# Editing a nanobody against a non-specific lipid-transfer protein

## The starting design

The starting nanobody has no well-defined position on its target, a non-specific lipid-transfer protein from a legume of the 50 kb inversion clade. All structures and binding outcomes here are predicted, not measured.

Target sequence: MAVTKLALVGSMMACMMITCSYGESTLTCEQVTVWLLPCIPYGIFGGNVSSLCCQGVYSLNAAYKNGDDRRGACQCIKDRAALIPGIDYNYVNEVPEKCGTKCPFKVYPSTNCSAVN

Starting nanobody: QVQLVESGGGLVQAGGSLRLSCAASGRTSSIINMGWFRQAQGKEREFVATINVRDGSTYYTNSVKGRFTISRDDATNTVYLQMNSLKPEDTAIYYCAARVPDPDSDYEHPVSKGYWGQGTQVTVSS

Numbering runs sequentially along each chain, not by an antibody scheme. Residues are the nanobody's unless marked as the target's. Each design edits the current lead, initially the starting nanobody, and is compared with it.

## Across the CDR loops

A97→L and P101→K, both in CDR3, are predicted to diminish binding. The nanobody still has no reliable placement, so contacts cannot explain the drop.

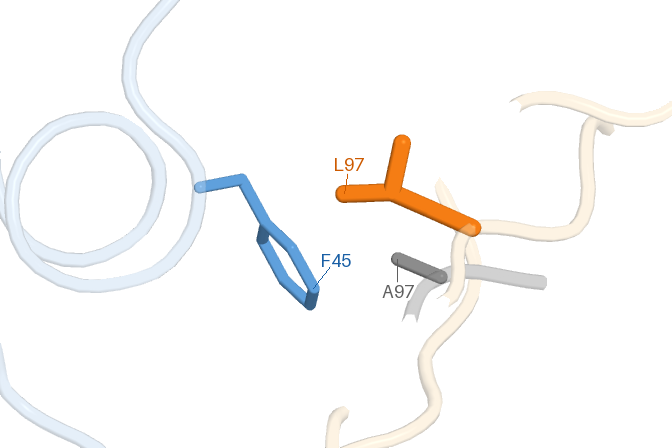
A97→L near target F45, with the old side chain gray, the new one orange and target residues blue. Throughout, dashed lines are the polar contacts of just the one model drawn; the text follows the consensus of the predictions, so the two can differ.

With N33→R in CDR1 and E108→D in CDR3, computed binding goes down. Adding a positive charge and shortening an acidic side chain leaves the docking just as uncertain.

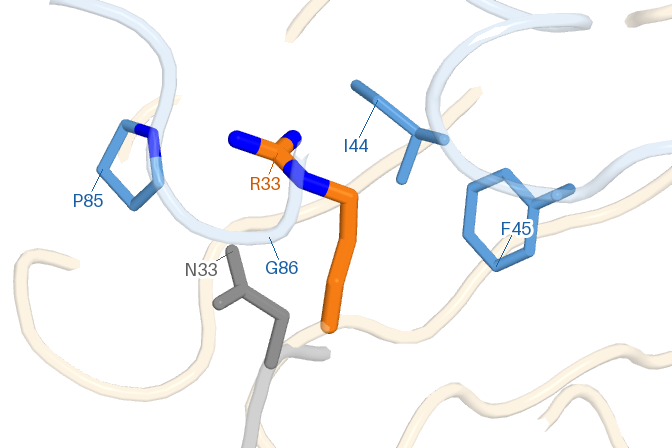
N33→R with target I44, F45, P85 and G86.

N52→K in CDR2, with P101→K and G114→R in CDR3, is predicted to boost binding greatly, and this becomes the current lead. A defined complex appears. K52 rests against target P85, while K101 makes no lasting contact. R114 lies along target F45, G46 and G47 and hydrogen-bonds to the G46 backbone. Glycines leave their backbone accessible, which plausibly suits arginine's long, flat-tipped side chain, though the edits share the credit.

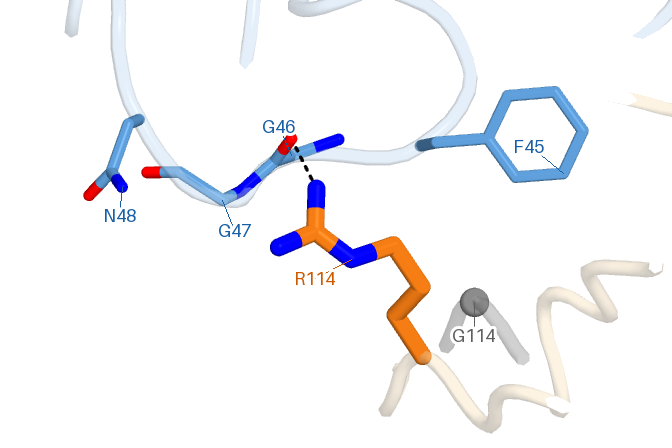
G114→R with target F45, G46, G47 and N48.

For K52→N, K101→P and R114→K, predicted affinity is much lower. The defined complex disappears, including the contacts with target P85 and F45–G47. This is simply the starting sequence with lysine at 114, so positive charge there is apparently not enough.

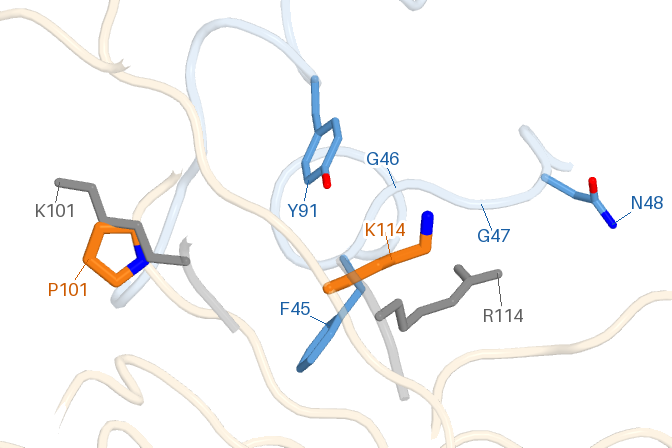
R114→K and K101→P with target F45, G46, G47, N48 and Y91.

## The edge by target Y91

Computed binding falls with the CDR3 edits A98→E and S112→G. Position 98 only grazes target F45, before and after. G112 keeps a backbone hydrogen bond to target Y91 but lacks the one made by serine's hydroxyl. That loss may matter, even though framework E44 gains a bond to the target S51 backbone and R99 gains packing against target D88.

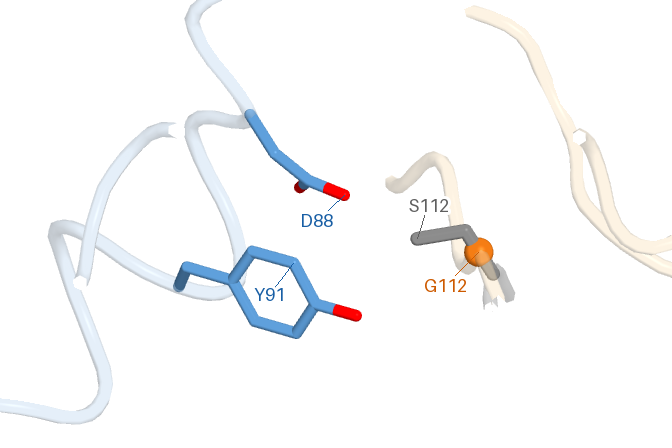
S112→G with target D88 and Y91.

Combining G35→L in CDR1 with S112→W and R114→M is predicted to diminish binding sharply. No dependable placement remains. G35 skims target F45 and S112 bonds to target Y91 in the current lead, so larger residues may crowd both spots. Methionine also lacks arginine's hydrogen-bond donors.

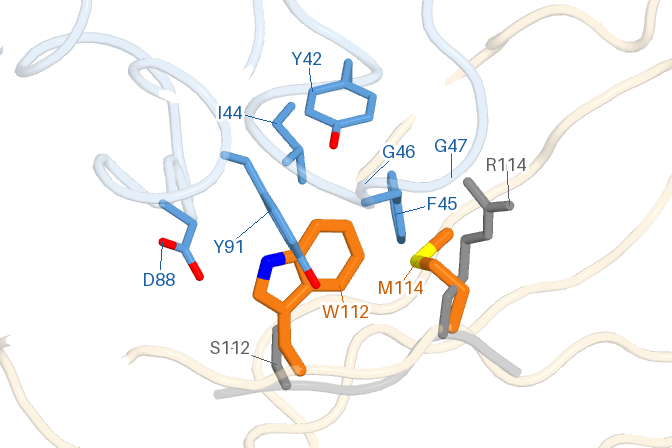
R114→M and S112→W, laid onto the earlier design's pose, with target Y42, I44–G47, D88 and Y91.

## CDR2 and CDR3 across the target face

S57→L in CDR2 and R114→D send computed binding far down. The docking becomes uncertain, losing S57's contact with target P85 and R114's with the glycine loop. Aspartate is probably too short for that loop, and its side chain cannot donate a bond to a backbone carbonyl.

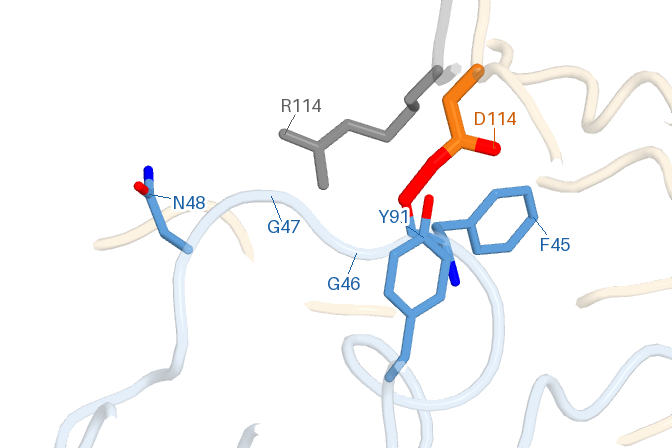
R114→D with target F45–N48 and Y91.

Predicted affinity is also much lower for Y59→I in CDR2 with R99→G and R114→D in CDR3. The complex is no longer defined. In the current lead, Y59 covers target I40 and P85. R99 bonds to the backbones of target I44 and G86, lies against target I44, F45 and Y91, and forms a salt bridge with target D88. Glycine offers none of this, although the other edits may be equally costly.

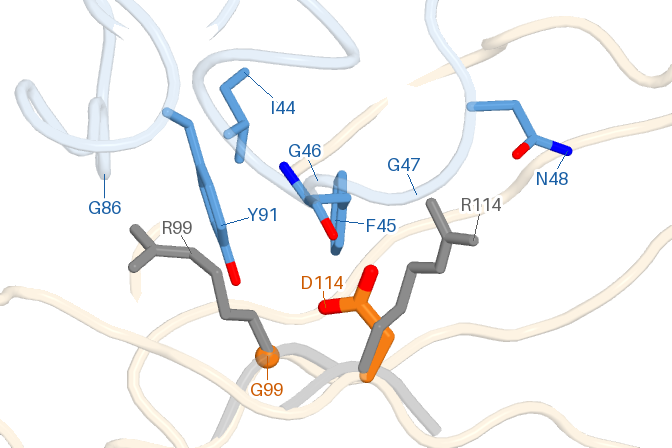
R114→D and R99→G, laid onto the earlier design's pose, with target I44–N48, G86 and Y91.

Together, N33→L, Y59→A and R114→I are predicted to diminish binding greatly. Again the nanobody fails to settle. N33 ordinarily touches target I44 and F45 and hydrogen-bonds to the target P85 backbone. The replacements remove hydrogen-bonding groups at 33 and 114 and the ring at 59, suggesting that aliphatic surface cannot stand in for them.

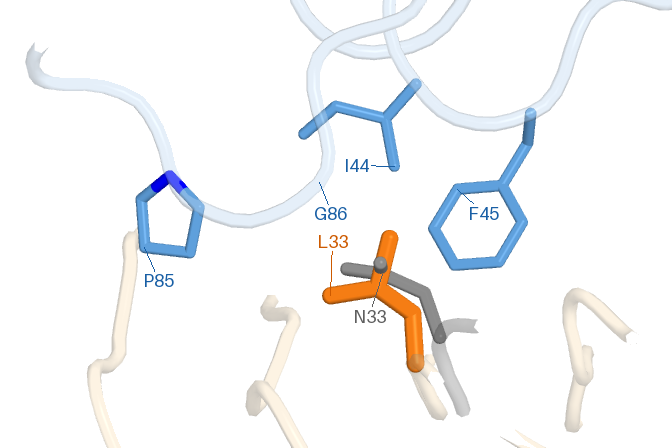
N33→L with target I44, F45, P85 and G86.

With Y59→R and A97→D, computed binding drops steeply. No clear arrangement survives. Y59's contacts with target I40 and P85, and A97's with target F45, are nonpolar, so charges there may shed water without finding a partner.

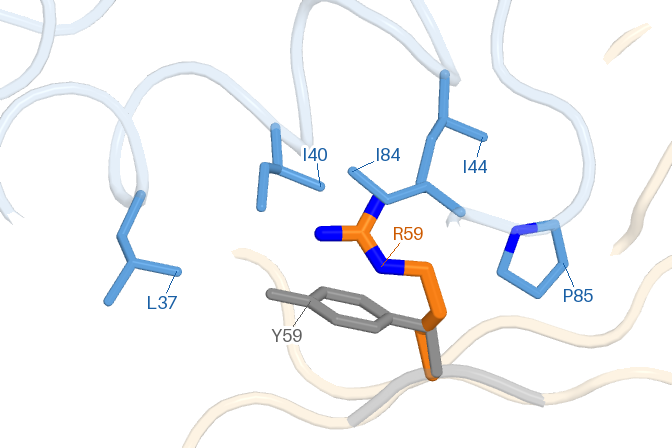
Y59→R, laid onto the earlier design's pose, with target L37, I40, I44, I84 and P85.

T58→N in CDR2 plus R114→K gives much lower predicted affinity. Here the complex stays defined, and position 58 brushes target P85 with either residue. K114 keeps the target F45 contact and G46 backbone bond but no longer packs against the two glycines. P110 also loses its backbone bond to target N90. Arginine's broad tip may therefore matter beyond its charge.

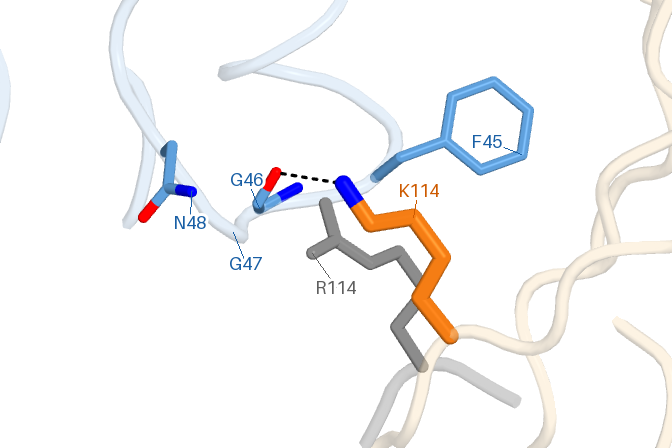
R114→K with target F45, G46, G47 and N48.

## Around target F45

The CDR3 pair A97→L and H109→N is predicted to boost binding, giving a new current lead. L97 contacts target F45 as alanine does, while N109 gives up histidine's contact with target Y108. Y59 gains target I84, but three backbone hydrogen bonds go: P110 to target N90, S112 to target Y91 and R114 to target G46. Leucine may cover the phenyl ring better, yet the contacts do not clearly explain the gain. The same edit features in an earlier unsuccessful design, so context may matter.

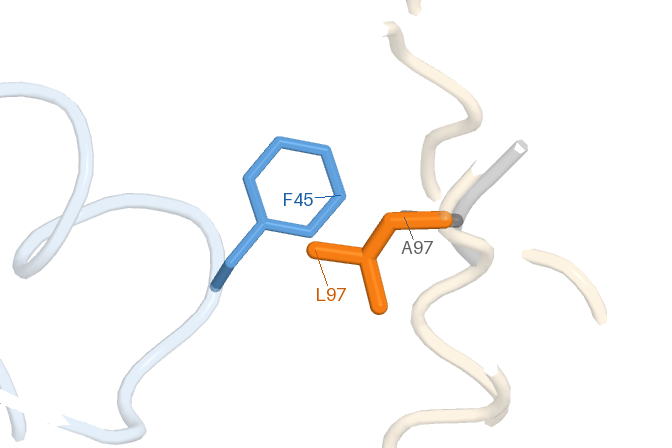
A97→L with target F45.

Computed binding goes up with M34→V in CDR1 and A98→S, and this design takes over as the current lead. Position 34 remains marginal to target F45, and position 98 loses its faint contact there. With no new contact to explain it, the benefit may come from loop shape.

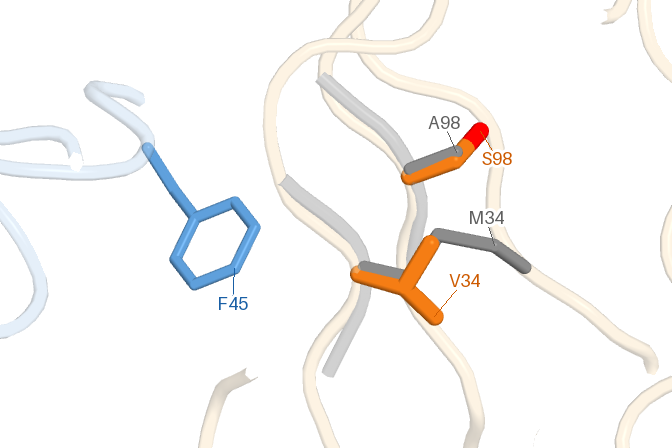
M34→V and A98→S with target F45.

For T50→W in CDR2 with Y107→G and R114→K in CDR3, predicted affinity is far lower. The placement turns unreliable. T50 sits against target F45, where tryptophan may not fit, while Y107 has no persistent target contact. R114, now bonded to the target F45 backbone, again gives way to a narrower side chain.

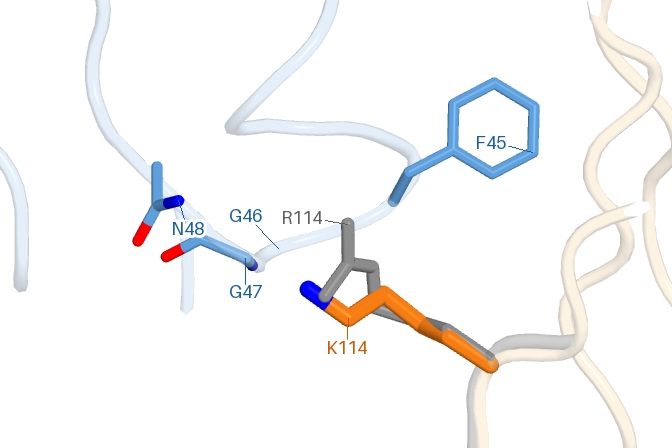
R114→K, laid onto the earlier design's pose, with target F45–N48.

## Between target F45 and P85

N33→Q with K52→Y is predicted to diminish binding markedly. The nanobody shifts. Q33 only grazes target P85, losing asparagine's backbone bond and its contacts with target I44 and F45, and Y52 loses lysine's hold on target P85. The bonds from E44 to the target S51 backbone, R99 to target G86 and S112 to target Y91 go too. Asparagine's exact length may matter.

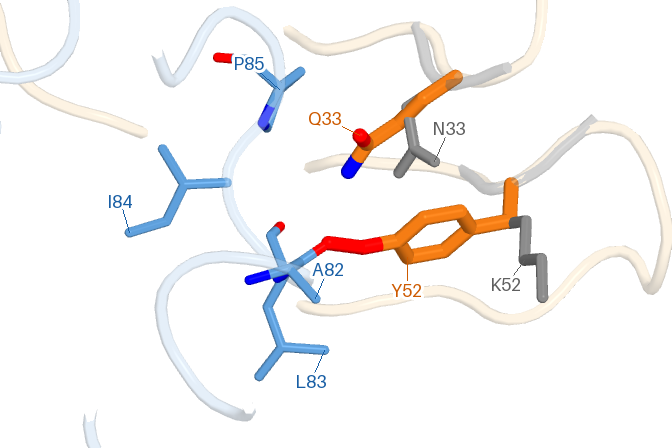
N33→Q and K52→Y with target A82–P85, the old binder laid onto the new pose.

Computed binding goes down sharply with T50→V and L97→Y. Both original residues contact target F45, and the edited nanobody has no settled position. Valine removes a hydroxyl at similar size and tyrosine adds bulk, so either lost polarity or crowding could be responsible.

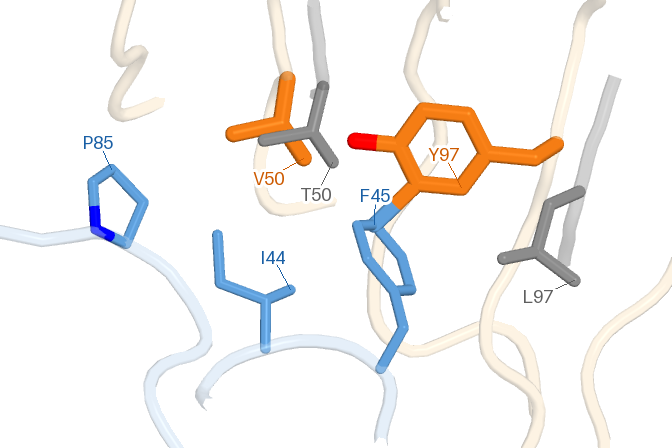
T50→V and L97→Y with target I44, F45 and P85.

G35→P, S57→G and the CDR3 edit P110→I leave predicted affinity much lower. The defined complex is lost, along with light contacts from G35 to target F45 and P110 to target N90, and S57's packing against target P85. Each edit adds or removes glycine or proline, so altered backbone preferences are a plausible cause.

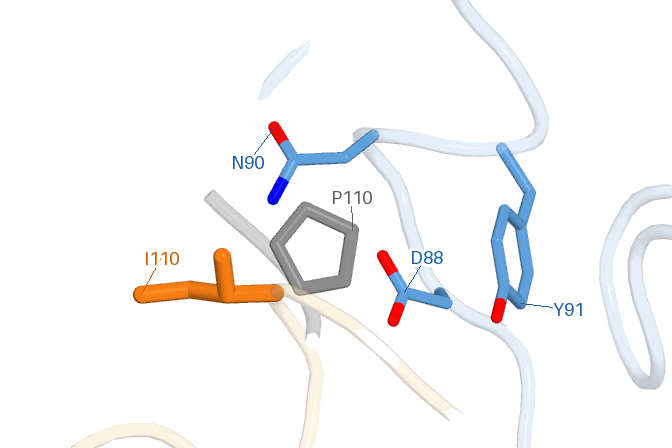
P110→I, laid onto the earlier design's pose, with target D88, N90 and Y91.

## The resulting complex

The best design carries M34→V, N52→K, A97→L, A98→S, P101→K, H109→N and G114→R. Its predicted affinity is far higher than the starting nanobody's, and its interface is confidently modelled.

Final nanobody: QVQLVESGGGLVQAGGSLRLSCAASGRTSSIINVGWFRQAQGKEREFVATIKVRDGSTYYTNSVKGRFTISRDDATNTVYLQMNSLKPEDTAIYYCLSRVKDPDSDYENPVSKRYWGQGTQVTVSS

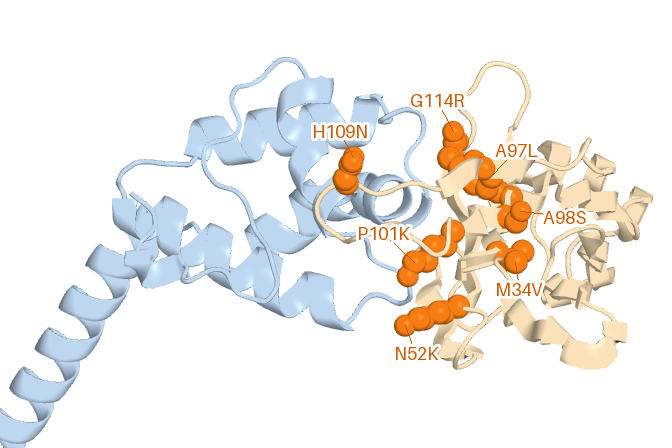
The whole final complex, with the target pale blue, the nanobody pale orange and side chains that differ from the start as orange spheres.

## What this target wants

The predictions favor surrounding target F45 with N33, F37, T50, L97, R99 and R114. They favor arginine at 114 to follow the glycine loop, and at 99 to pair with target D88 and bond to nearby backbone. Target P85 takes a hydrogen bond from N33 and packing from K52, S57 and Y59, whose ring also covers target I40. Framework F37 and F47 meet target P41, while polar E44 and S112 bond to target S51 and Y91.

Because edits come in groups, single-position preferences remain inferences. The predictions argue against replacing R114, even with lysine, or changing N33 or Y59. They also disfavor large aromatics at 50 or 97, negative charge at 97, and giving up the small residues at 35, 57 and 112.